# Mutating a helical minibinder against a pentapeptide repeat protein

The starting design was a 91-residue helical minibinder, modelled with its first and third helices against a pentapeptide repeat-containing protein from flowering plants (Mesangiospermae). All structures and binding changes here were computed, not measured at the bench.

Target: QGADLSDADLRNADFSLANVTKVNLTNANLEGALVTGNTSFKGSNIYGADFTDVPLRDDQRDYLCKIADGVNTTTGNATKETLFCK

Starting design: GESPGERRRRLAEQRYLQLQLEMKIKRAQYYIDAIREEGGDPELLREFEALRDEVLERAEEFRRAPDNEAAARFVERARARLRELVARLRQ

The site consisted mostly of target loops. Along binder helix 1, Tyr16 met the target's Asn12, Gly32 and Leu34; Gln20, Met23, Lys24 and Arg27 gathered around target Asp53; and Lys26, Arg27 and Tyr30 lay against target Phe84. From helix 3, Arg79 and Arg83 paired with target Glu31, and Arg90 with target Glu81. Mutations always refer to the binder.

## Round 1: Y16R and A34R

Computed binding went down with Y16R and A34R. Tyr16 had hydrogen-bonded to target Asn12 and the Gly32 backbone while covering Leu34; binder Ala34 had no lasting contact. The variant could not be placed reliably, perhaps because flexible arginine replaces a flat ring poorly.

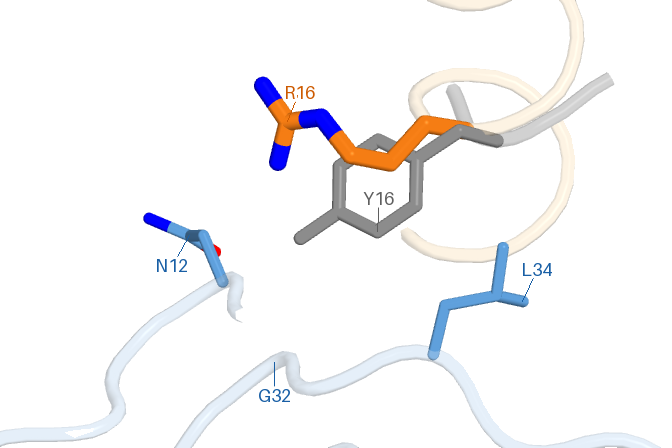
Y16R beside target Asn12, Gly32 and Leu34, with the old side chain gray, the new one orange and target residues blue. Throughout, dashed lines are the polar contacts of just the one model drawn; the description keeps to bonds found in a majority of the models.

## Round 2: M23V and K24N

The pair M23V and K24N underperformed badly in silico, leaving no trustworthy pose. Met23 had rested on target Asp53 and Pro55, and Lys24 had formed a salt bridge with Asp53. Valine and asparagine are shorter and less suited to helices, which may have compounded any lost contact.

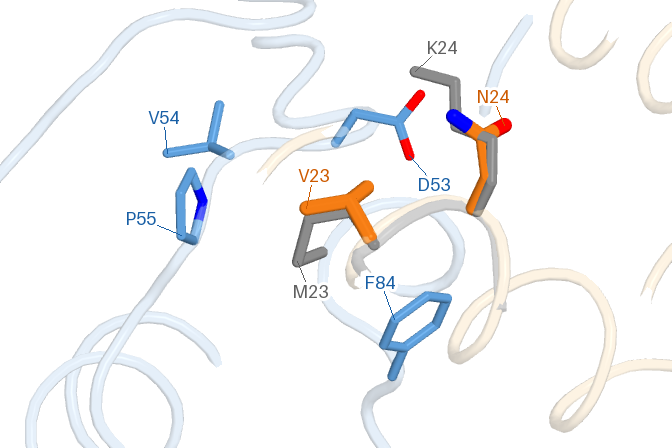
M23V and K24N, overlaid on the earlier pose, with target Asp53, Val54, Pro55 and Phe84.

## Round 3: Q20Y and R90Q

Together, Q20Y and R90Q were computed to be strongly unfavorable, and docking became uncertain. Gln20 had hydrogen-bonded to the backbone of target Asp53, where a ring might not fit. Arg90 had engaged target Asn77 and Glu81, and neutral glutamine cannot keep a salt bridge.

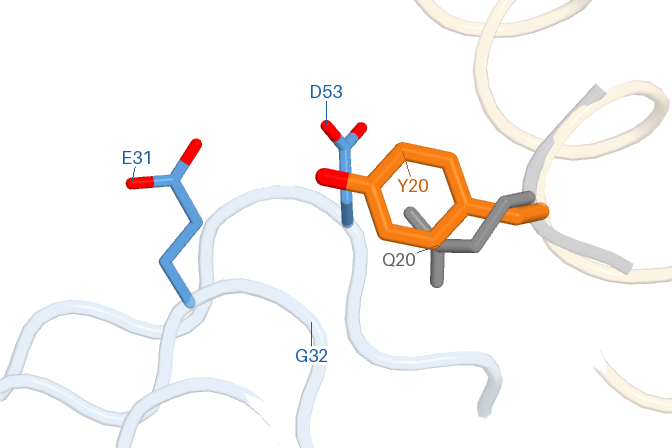
Q20Y, overlaid on the earlier pose, with target Glu31, Gly32 and Asp53.

## Round 4: K24Q and R83E

With K24Q and R83E, computed binding fell sharply and no dependable complex emerged. Lys24 had paired with target Asp53, and Arg83 with target Glu31. Placing glutamate opposite Glu31 plausibly turned attraction into repulsion, although that mutation was not tested alone.

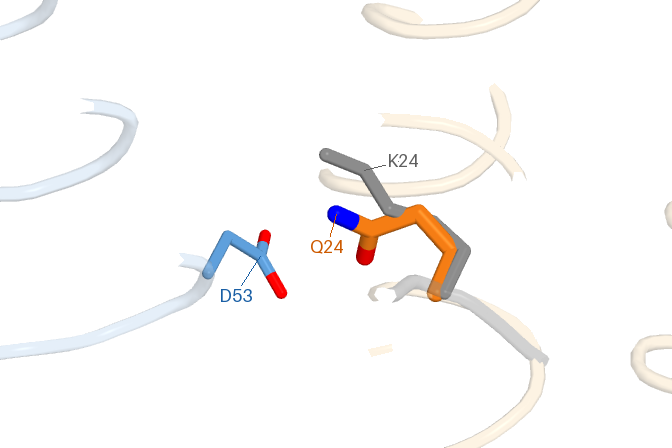
K24Q, overlaid on the earlier pose, with target Asp53.

## Round 5: Q20F and Y30V

Combining Q20F with Y30V was expected to hurt greatly. Phenylalanine cannot make Gln20's hydrogen bond to the target backbone, and valine offers less surface than Tyr30 had laid against target Phe84. As in round 3, a variant with a ring at position 20 lacked a convincing pose.

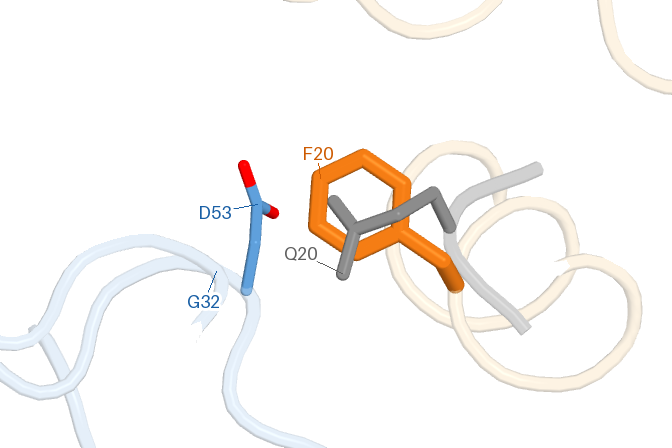
Q20F with target Gly32 and Asp53.

## Round 6: A12R, E47R and L89Y

The variant carrying A12R, E47R and L89Y outperformed the start in silico and became the current lead. None of these positions, one per helix, touched the target steadily before or after. Added positive charge may have suited the acidic site, but direct contacts offered no explanation.

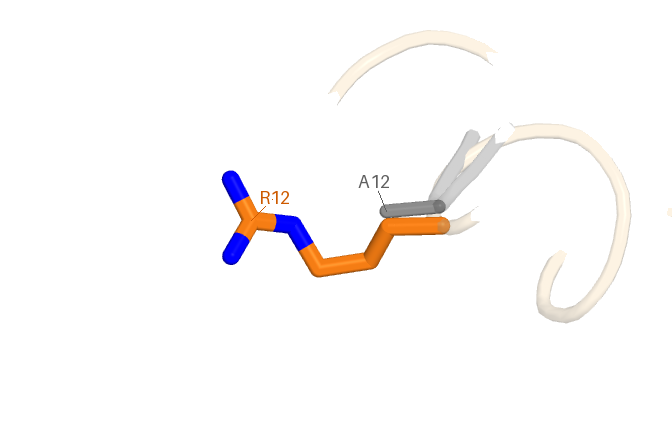
A12R, with no target residue near enough to draw.

## Round 7: Y30R, R79L and R90H

Computed binding dropped steeply after Y30R, R79L and R90H. These removed the ring against target Phe84 and the arginines paired with target Glu31 and Glu81. Leucine is uncharged and histidine mostly so, making lost charge pairing a possible reason the binder found no clear placement.

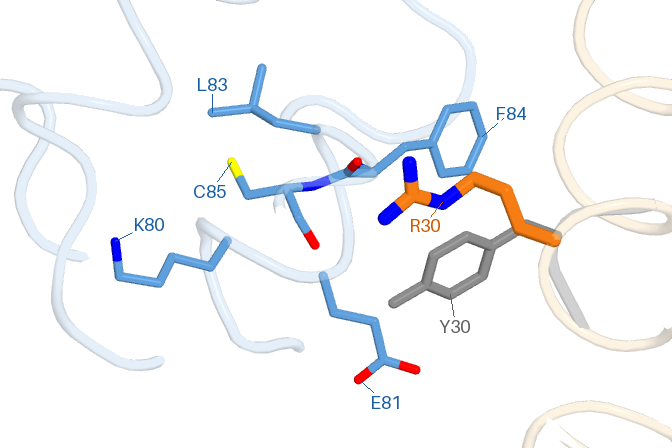
Y30R, overlaid on the earlier pose, with target Lys80, Glu81, Leu83, Phe84 and Cys85.

## Round 8: Y16F and R27D

Y16F with R27D was computed to be unfavorable, and the binder adopted a different pose. Phe16 left Tyr16's site around target Asn12 for target Arg61 and Phe84. Arg27 had lain on target Thr52 and Phe84 and paired with Asp53, whereas Asp27 only grazed target Arg57. The missing hydroxyl or the reversed charge could have driven the move.

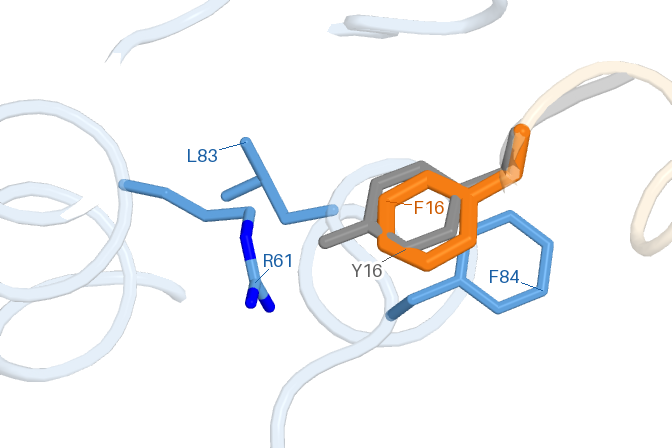
Y16F, with the old binder overlaid on the new pose, beside target Arg61, Leu83 and Phe84.

## Round 9: Q18M and A87R

Computed binding went up with Q18M and A87R, and both joined the current lead. Neither position 18 in helix 1 nor 87 in helix 3 held a steady target contact in either design. Any benefit was presumably indirect, perhaps through charge or helix stability.

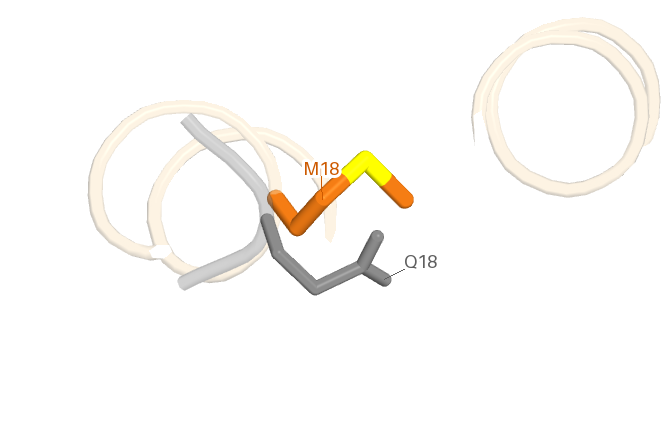
Q18M, with no target residue near enough to draw.

## Round 10: K24I and D53R

K24I and D53R, the latter in binder helix 2, underperformed the current lead in silico. Ile24 only brushed target Asp53, giving up lysine's salt bridge, while binder position 53 stayed out of contact. Arg79 gained a salt bridge to target Asp53 and Arg83 regained one to target Glu31, but binder Tyr31 lost its hydrogen bond to target Glu81.

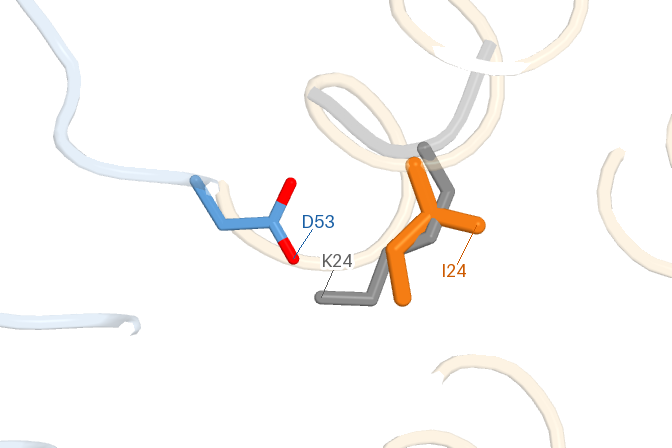
K24I with target Asp53.

## Round 11: Q20N, R27E and R79E

The set Q20N, R27E and R79E was expected to hurt severely and gave no reliable pose. Asparagine shortened the side chain that had reached the backbone of target Asp53. Glutamates replaced Arg27, which had paired with Asp53, and Arg79, then only skimming target Glu31. Repulsion between acids seemed likely.

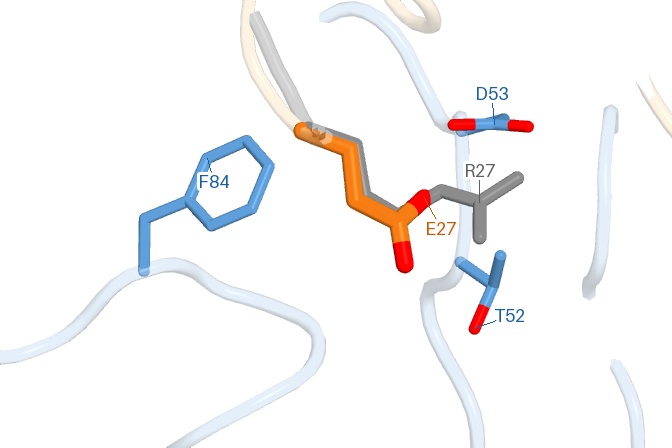
R27E, overlaid on the earlier pose, with target Thr52, Asp53 and Phe84.

## Round 12: Y16H and K24I

Y16H alongside K24I was computed to be favorable, and both were kept. His16 retained the hydrogen bond to the target's Gly32 backbone and sat against Asn12 and Leu34, as suits a polar ring. Gln20 switched from target Asp53 to Asn12 and Gly32, Arg79 gained a hydrogen bond to Asn12, and Tyr31 lost its bond to target Glu81. Ile24 again scarcely met Asp53, so the Lys24 salt bridge was dispensable in this setting.

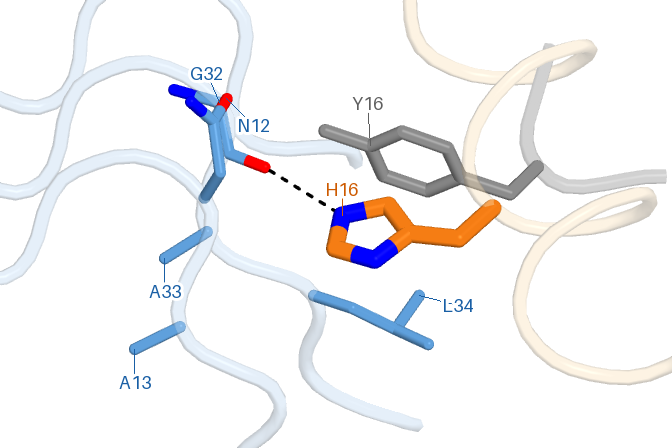
Y16H with target Asn12, Ala13, Gly32, Ala33 and Leu34.

## Round 13: Q20S and I25A

Q20S plus I25A outperformed the current lead in silico and replaced it. Ser20 gave up glutamine's hydrogen bonds to target Asn12 and Gly32, keeping only a faint touch on Gly32. Position 25 had no steady contact either way. Smaller side chains may have let the helix settle, but the contacts did not account for the gain.

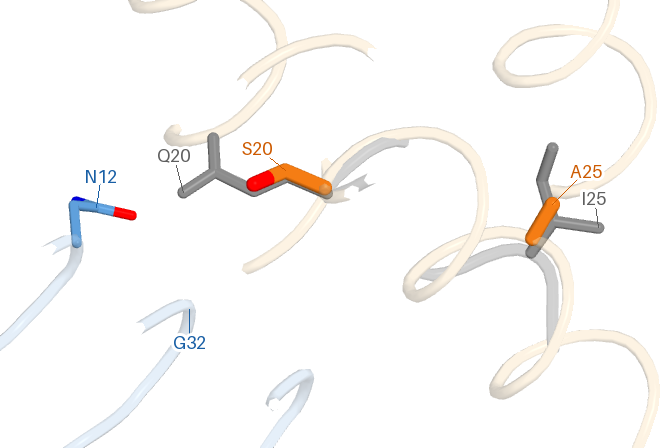
Q20S and I25A with target Asn12 and Gly32.

## Round 14: R12H, I24M and R79E

Introducing R12H, I24M and R79E sent computed binding far down, with no credible pose. By now, binder Arg12 formed a salt bridge with target Asp14, while Arg79 paired with target Asp53, hydrogen-bonded to Asn12 and leaned on Glu31. Ile24 had been marginal, so the arginines were the likelier losses, especially with glutamate placed between target acids.

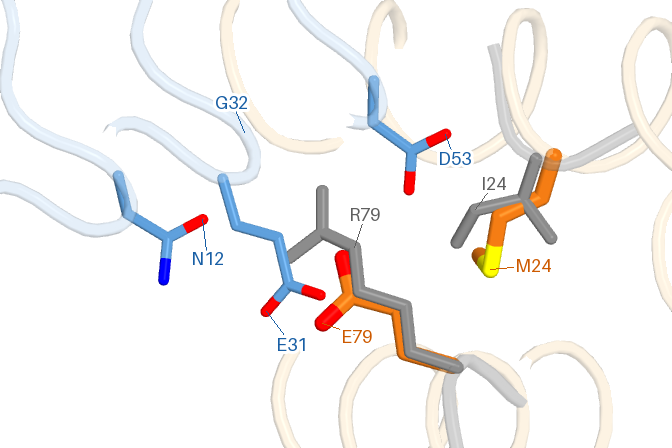
R79E and I24M, overlaid on the earlier pose, with target Asn12, Glu31, Gly32 and Asp53.

## Round 15: R12H and H16M

R12H coupled with H16M was computed to be highly unfavorable, and the placement was again uncertain. Histidine is a short, weakly charged substitute for Arg12 opposite target Asp14. Methionine might still cover target Leu34, but its side chain cannot donate His16's hydrogen bond to the Gly32 backbone.

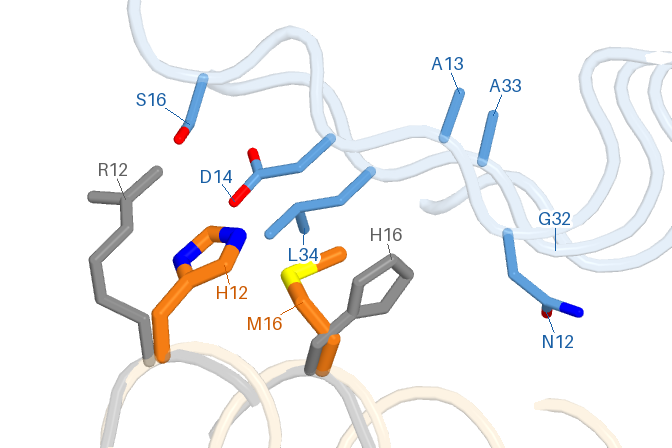
H16M and R12H, overlaid on the earlier pose, with target Asn12, Ala13, Asp14, Ser16, Gly32, Ala33 and Leu34.

## Round 16: R58Y and A65S

R58Y and A65S left computed binding about the same and were not kept. Position 58 in helix 2 and position 65 in a loop had no steady target contact before or after, consistent with the indifferent result.

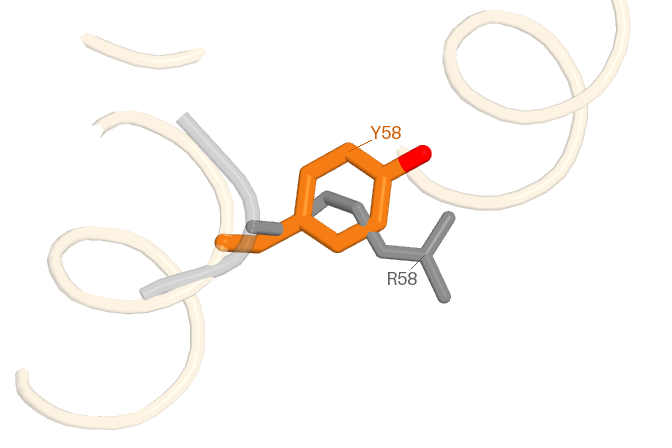
R58Y, with no target residue near enough to draw.

## Round 17: R12Q and Y30F

The pairing of R12Q and Y30F was expected to hurt. Gln12 lost the salt bridge to target Asp14 and gained nothing in its place, whereas Phe30 lay against target Phe84 as tyrosine had. The lost charge pair was therefore the more probable cause.

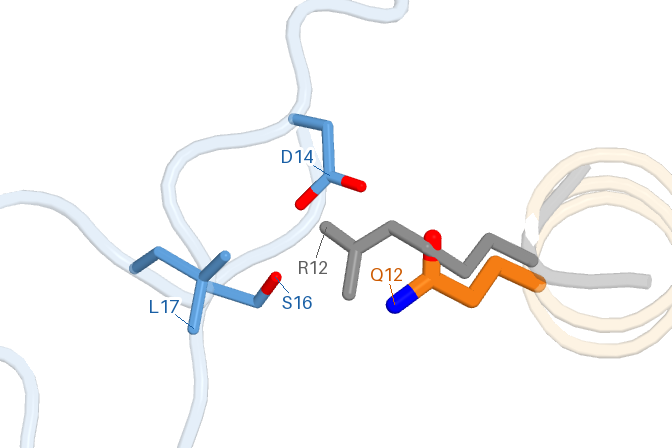
R12Q with target Asp14, Ser16 and Leu17.

## The best design and what the target favors

The best design came from round 13 and carried A12R, Y16H, Q18M, Q20S, K24I, I25A, E47R, A87R and L89Y. Its interface was confidently modelled, and it far outperformed the start in silico.

Final design: GESPGERRRRLREQRHLMLSLEMIAKRAQYYIDAIREEGGDPELLRRFEALRDEVLERAEEFRRAPDNEAAARFVERARARLRELVRRYRQ

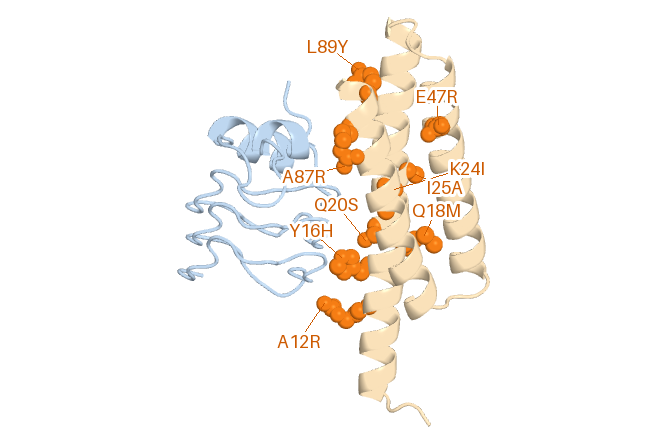
The final complex, with the target pale blue, the binder pale orange and side chains that differ from the start as orange spheres.

The predictions favored long, positive side chains facing the target's acids: binder Arg12 at Asp14, Arg27 and Arg79 at Asp53, Arg83 at Glu31, and Arg90 at Glu81. They also favored a polar ring at binder position 16, able to cover target Leu34 and hydrogen-bond to the Gly32 backbone. Nonpolar contact came from binder Met23 on target Pro55 and an aromatic ring at binder position 30 on target Phe84. Small serine at position 20 and uncharged isoleucine at 24 were accommodated.

The predictions argued against acids at binder positions 27, 79 and 83, bulky rings at 20, and giving up the charge at 12 or 90. Because mutations always came in groups, each preference remains an inference about modelled binding.